User: The target is actin-related protein 2/3 complex subunit 3.

Target sequence: MPSGTPLIAYHSSLMDPDTKLIGNMALLPIRSQFKGPAPRETKDTDIVDEAIYYFKANVFFKNYEIKNEADRTLIYITLYISECLKKLQKCNSKSQGEKEMYTLGITNFPIPGEPGFPLNAIYAKPANKQEDEVMRAYLQQLRQETGLRLCEKVFDPQNDKPSKWWTCFVKRQFMNKSLSGPGQ

Starting binder sequence: SLEESFKKILESDSEKEQKEMLKDLLKKNEPSDVLDVMRKFINEIPIEKAPMFFDVIEKFLKQ

Modelled complex:
């Protein structure tokens, strides 16, 4: 049986030579109302938009080849979307979802280098305490923005409930990893 | 079985037939179970067909 080109995971298009790094992650601009170290993005599309748009395809893959530092940022957000969906599937309204995403966004998830971070083998730990603080703040800012935007997409405006178009992906585990698991 | 049914979808040469078979699969099974099988065979889905598969799933679940 002939086969066409197989489906492959999507990669970030947002890396450029001037992109700053935190560890070996790209410190990409975002459109955000939350305070944090991310540069302000004025374009229509940022890394959070990419992660949300690619999620339903990317989440199927247990193997993912990192092409550049923006992909590490994409991976983080992709893993976080799975955490968001675990919470949102249990919500009875968008308002409840927003409260849950606020709490989850400020949850102290491990960062690269810490026990419990799922991908320590391919992420660089912070070089010093200042870089640790910036990385922690950046990842929190990404979580906060991701949760906010997901609430706008996940809840069906007709009935104010989480859409099955999103919740059916809750059991999918990108790279067989989870931010809430012990690295598995 | 669900796996056998999904493999038949992948083996069909007709996009129209693939859409109808996938819709039928979604009617007869939990969507999460269909996605489990889809993940098992993810490397066998042609890249040019993936948008059609996701479009069918999206439209089915939004009704």
């Amino acid at each position: 049986m002939p086969s066409g080109t197989p489906l492959i995971a999507y990669h970030s298009s947002l890396m450029d030579p001037d992109t700053k790094l935190i560890g070996n992650m790209a410190l990409l601009p975002i459109r955000s109302q939350f305070k944090g170290p991310a540069p302000r993005e004025t374009k229509d599309t940022d890394i959070v938009d990419e992660a949300i748009y690619y999620f339903k395809a990317n989440v199927f893959f247990k193997n993912y080849e990192i092409k550049n530092e923006a992909d590490r940022t994409l991976i983080y957000i992709t893993l976080y979307i799975s955490e968001c969906l675990k919470k949102l599937q249990k919500c009875n309204s968008k308002s409840q979802g927003e409260k849950e995403m606020y709490t989850l966004g400020i949850t102290n998830f491990p960062i690269p280098g810490e026990p419990g971070f799922p991908l320590n083998a391919i992420y660089a730990k912070p070089a010093n305490k200042q870089e640790d603080e910036v990385m922690r703040a950046y990842l929190q800012q990404l979580r906060q923005e991701t949760g906010l935007r997901l609430c706008e997409k996940v809840f069906d405006p007709q009935n104010d409930k989480p859409s099955k178009w999103w919740t059916c992906f809750v059991k999918r585990q990108f790279m067989n990893k989870s931010l809430s698991g012990p690295g598995q | 079985s669900l796996e056998e049914s999904f493999k038949k979808i992948l083996e069909s040469d007709s996009e129209k037939e693939q859409k109808e078979m996938l819709k039928d699969l979604l009617k007869k099974n939990e969507p999460s179970d269909v996605l489990d099988v889809m993940r098992k065979f993810i490397n066998e889905i042609p890249i040019e067909k993936a948008p059609m598969f996701f479009d069918v799933i999206e439209k089915f679940l939004k009704q």

Expert: All structures and outcomes here are computed predictions, and none is an experimental measurement.

User: What does E58K/L61V do? In the binder's helix 4, E58 rests on target W165, and L61 on target K164, W165 and C168.

Expert: It is predicted to be very damaging, so the starting binder remains the working design. No reliable pose emerges. Valine may be too short to replace leucine here, but the charge reversal could also be responsible.

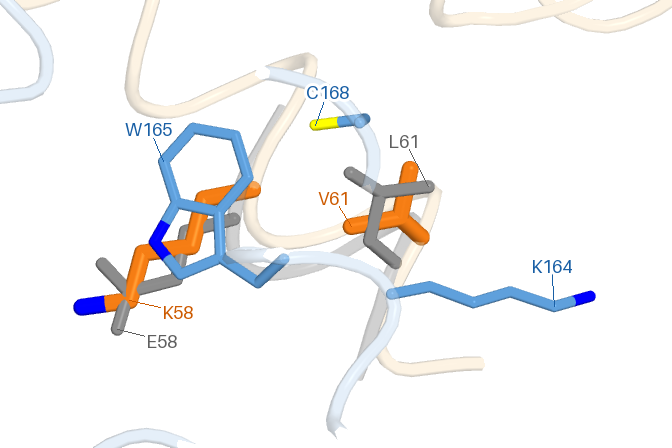
E58K/L61V near target K164, W165 and C168, with old side chains gray, new ones orange and target residues blue. Only one of the repeated predictions is pictured each time, with dashes for its possible hydrogen bonds; the text counts only contacts that most of the models share.

User: And F54L/E58K? Binder F54, also in helix 4, lies against target K56, A57, F60, W165 and F169.

Expert: This pair is predicted to diminish binding sharply and is dropped. The mutant has no dependable placement. Leucine may fill the aromatic pocket less well than a ring, though E58K again confounds the comparison.

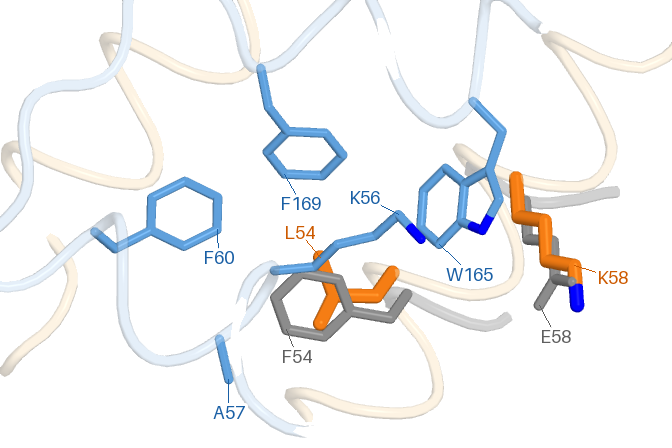
F54L/E58K with target K56, A57, F60, W165 and F169.

User: What about R39E/E48W/F54Y? Besides F54, this changes E48, which grazes target G4 and T5, and R39 in helix 3, which packs against target F60 and hydrogen-bonds to N176 and the backbones of F60 and Q173.

Expert: The mutant is predicted to boost binding greatly and becomes the working design. E39 stays against target F60 and forms a salt bridge with R172. Y54 sits against target K56, F60 and W165 and hydrogen-bonds to the K56 backbone, while W48 finds no stable contact. The complementary charge and added hydroxyl plausibly help, but their contributions cannot be separated.

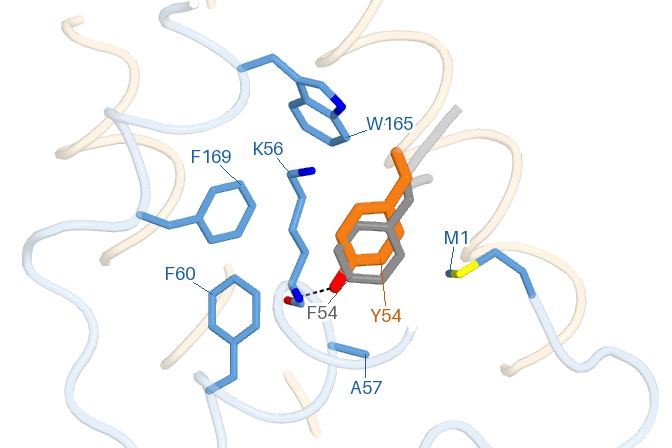
F54Y among target K56, A57, F60, W165 and F169.

User: How does A50L/E58K fare? Binder A50, in helix 4, touches target L7, and E58 still touches W165.

Expert: A large loss is predicted, and neither change is kept. K58 still meets target W165, but L50 has no lasting contact and binder I47 loses its packing on target T5. Binder L35 gains a backbone hydrogen bond to target R172, and Y54 reaches target A57. Leucine may be too bulky beside the target's N-terminal loop, although it is not tested alone.

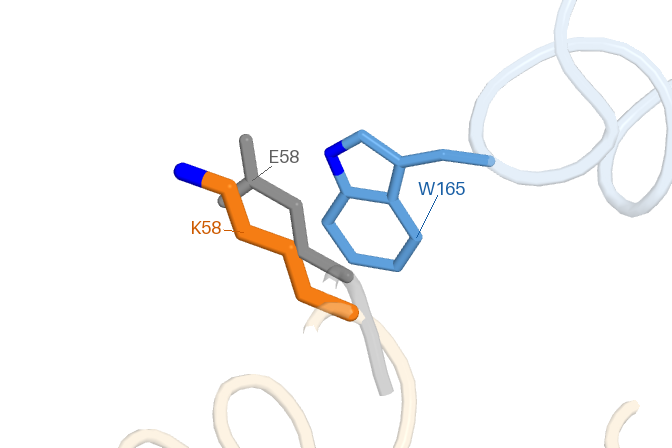
E58K beside target W165.

User: What happens with E39R/Y54F/E58K? E39 pairs with target R172, Y54 bonds to the target's K56 backbone, and E58 lies on W165.

Expert: It is predicted to be severely damaging, leaving the working design as it is. No convincing complex forms. Restoring arginine and phenylalanine removes the acid and the hydroxyl behind those polar links, which probably hurts, though E58K may contribute.

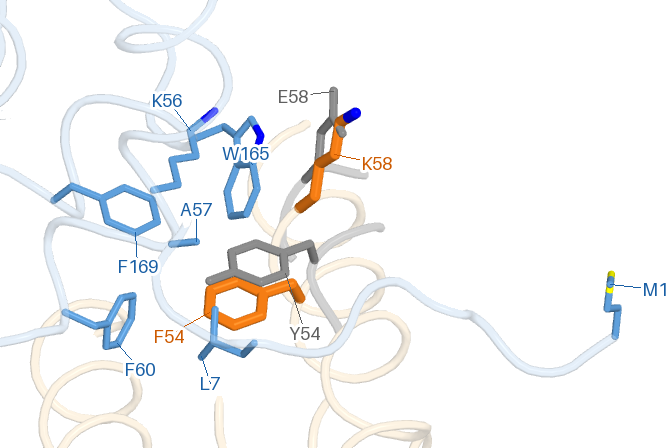
Y54F/E58K with target K56, A57, F60, W165 and F169.

User: And D36V/E58Y? D36, in helix 3, makes a salt bridge with target R172, while E58 contacts target W165.

Expert: Predicted binding falls steeply, so the mutant is set aside. Its pose is uncertain. Valine cannot pair with arginine, and tyrosine may fit poorly beside the tryptophan, so either could explain the loss.

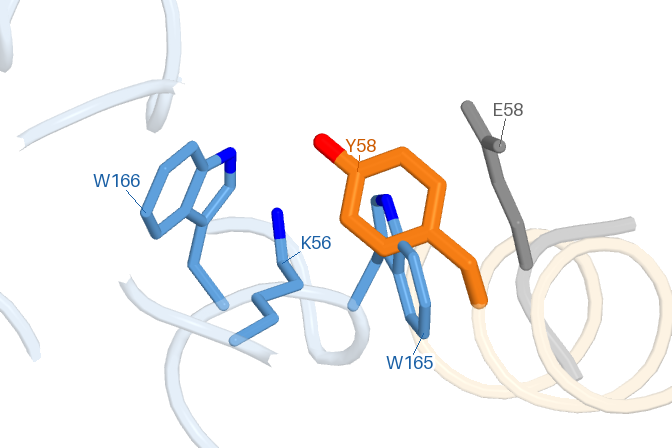
E58Y overlaid on the working design's pose, near target K56, W165 and W166.

User: What of E39L/I45F/Y54E? E39 meets target F60 and R172, I45 in the binder's loop brushes target L7, and Y54 packs against target K56, F60 and W165.

Expert: The trio is predicted to be highly damaging and is discarded. With no trustworthy pose, the role of F45 is unclear. Leucine gives up the salt bridge, and glutamate brings a charge to a largely nonpolar pocket, both likely costs.

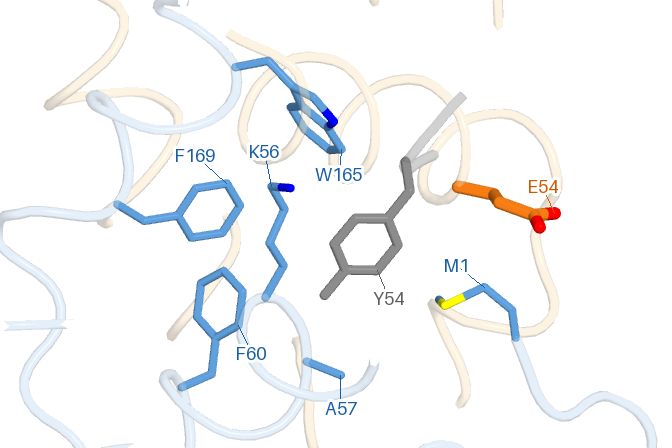
Y54E overlaid on the working design's pose, amid target K56, A57, F60, W165 and F169.

User: How about I42A/I47P/Y54L? I42 in helix 3 contacts target L7, F60 and F61, I47 in helix 4 contacts target T5 and L7, and Y54 occupies the aromatic pocket.

Expert: This is predicted to diminish binding heavily, and the working design stands. A42 only skims target P6 and L7, P47 lies on T5 and I8, and L54 reaches just A57. Binder M38 also loses target F60. The smaller side chains seem to strip away much of the hydrophobic packing.

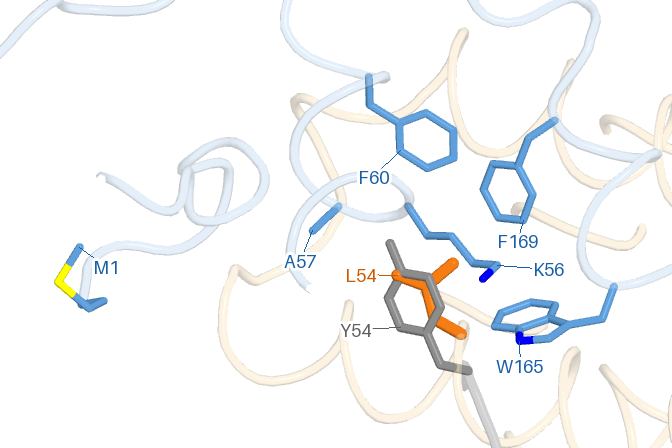
Y54L with target K56, A57, F60, W165 and F169.

User: And S32D/Y54L/L61V? S32 in helix 3 lightly touches target C168, K171 and R172, while Y54 and L61 both pack against target W165.

Expert: The combination is predicted to be very damaging and is not carried forward. It yields no credible pose. Shrinking both residues around target W165 is a likely cause, and any effect of D32 is hidden.

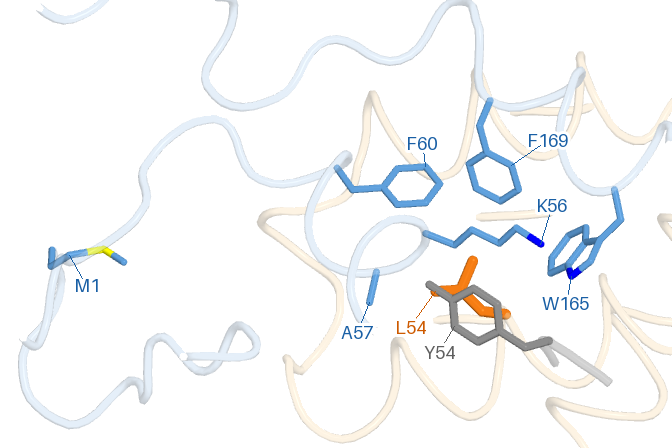
Y54L beside target K56, A57, F60, W165 and F169.

User: What does P31I/S32D do? P31, in helix 3, just grazes target C168, and S32 has those same light contacts.

Expert: It is predicted to be advantageous and becomes the working design. I31 packs against target C168, and D32 lies along target K171, forming a salt bridge. Both appear to firm up a loose edge of the interface, so neither gets sole credit.

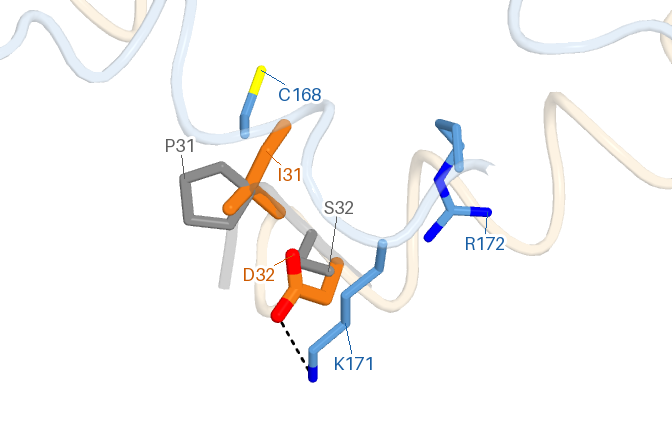
P31I/S32D next to target C168, K171 and R172.

User: What about E39L/L61F? E39 now pairs with both K62 and R172 of the target and touches F60, while L61 sits against target K164, W165 and C168.

Expert: Binding is predicted to drop drastically, and both changes are left behind. The binder cannot be placed reliably. Leucine leaves those basic residues without this partner, and phenylalanine may crowd the space at 61.

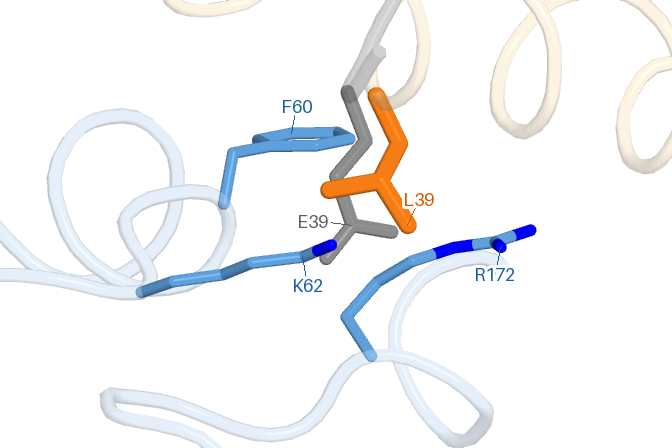
E39L with target F60, K62 and R172.

User: And D36Q/E39K/E58M? D36 and E39 both pair with target R172, E39 also with target K62, and E58 rests on target W165.

Expert: The mutant is predicted to be strongly damaging and is passed over. No clear pose results. Removing both acids and adding a lysine probably turns attraction to this basic patch into repulsion, while the effect of M58 is unknown.

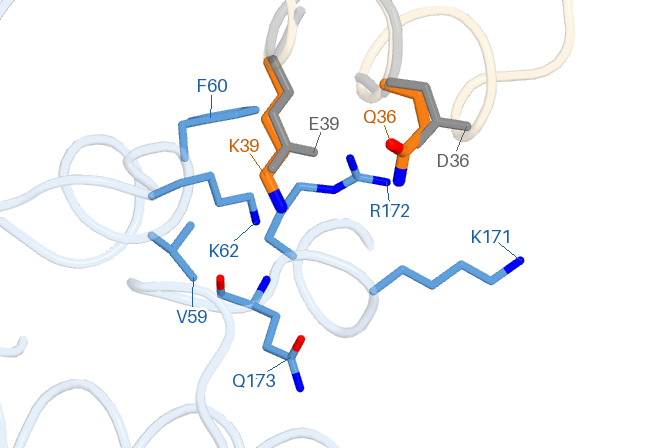
D36Q/E39K overlaid on the working design's pose, near target F60, K62 and R172.

User: How does E58K/K62E fare? Binder E58 and binder K62, a turn apart in helix 4, both lie against target W165.

Expert: The swap is predicted to boost binding and becomes the working design. K58 packs against target W165, E62 only brushes it, and binder L35 loses target F169. These contacts do not explain the gain. Swapping both charges may preserve an attraction within the helix that the earlier E58K mutants lack, but those also carry other changes.

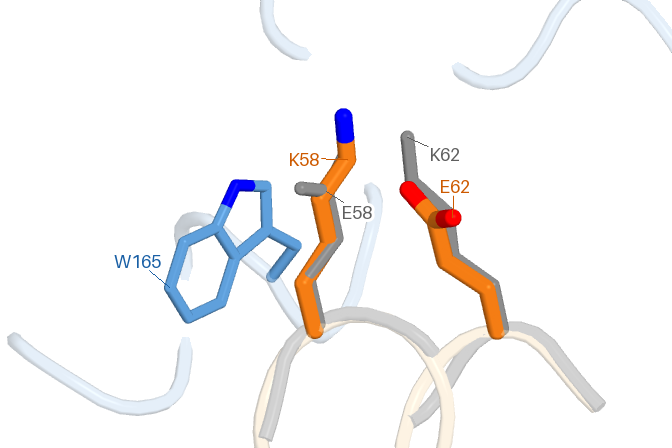
E58K/K62E beside target W165.

User: What happens with E39P/Y54F? E39 has its salt bridges to target K62 and R172, and Y54 its hydrogen bond to the target's K56 backbone.

Expert: This is predicted to be very damaging, so the working design is unchanged. P39 touches target F60 and K62, and F54 packs against K56, A57, F60 and W165, but those polar links are gone. Binder D32 gains a salt bridge with target R172, and binder N43 a hydrogen bond to the target's L7 backbone, apparently without compensating. Proline may also distort helix 3.

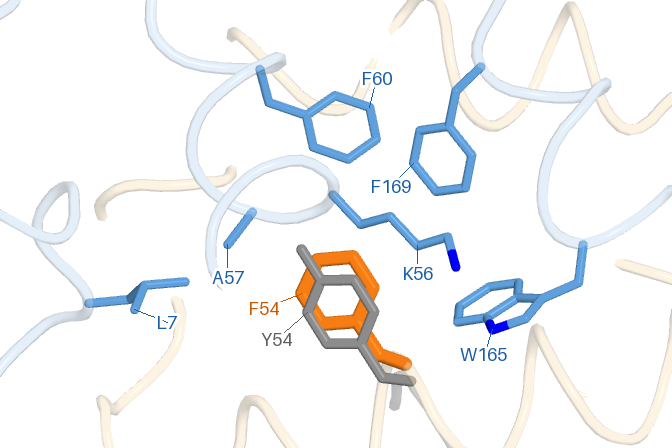
Y54F with target K56, A57, F60, W165 and F169.

User: And L35Q/I45V? L35 in helix 3 packs against target F60 and C168, and the backbone of I45 hydrogen-bonds to that of target L7.

Expert: The pair is predicted to diminish binding greatly and is not kept. No dependable complex emerges. Valine could in principle retain a backbone bond, so polar glutamine on a hydrophobic patch is the likelier cause.

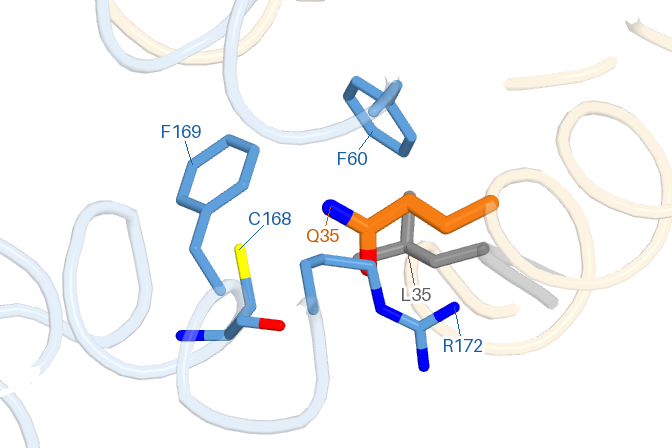
L35Q near target F60, C168, F169 and R172.

User: Which design is best overall?

Expert: The working design carrying P31I/S32D/R39E/E48W/F54Y/E58K/K62E is predicted to bind far better than the start, with a confidently modelled interface.

Final sequence: SLEESFKKILESDSEKEQKEMLKDLLKKNEIDDVLDVMEKFINEIPIWKAPMFYDVIKKFLEQ

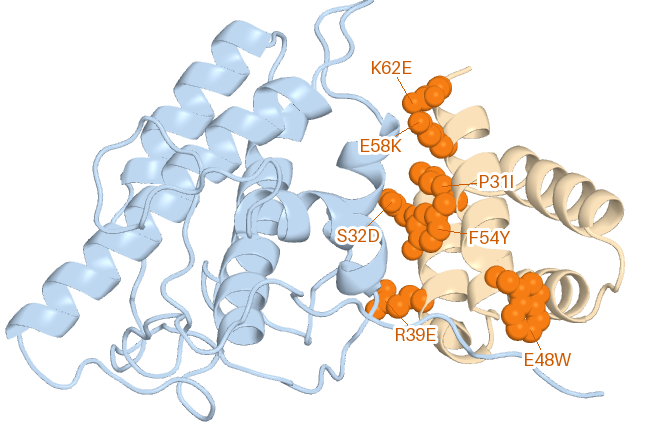
The final complex, with the target pale blue, the binder pale orange and side chains that differ from the start as orange spheres.

User: What does this target want from a binder?

Expert: The predictions favor a hydrophobic center bordered by acids, though every mutant combines changes, so individual preferences are inferred. Binder L35, M38 and I42 cover target F60, and Y54 offers a ring for F60 and W165 plus a hydroxyl for the K56 backbone. Binder I57, K58 and L61 lie on target W165, with K58 favored only alongside E62. Along helix 3, D32 pairs with target K171, D36 with R172, and E39 with K62 and R172. Binder I45 and I47 hold the target's N-terminal loop through backbone hydrogen bonds, with a small A50 against L7.

The predictions argue against losing the acids at 36 and 39, placing polar groups at 35, shrinking 42 or 54, enlarging 50, and replacing leucine at 61 with valine or phenylalanine.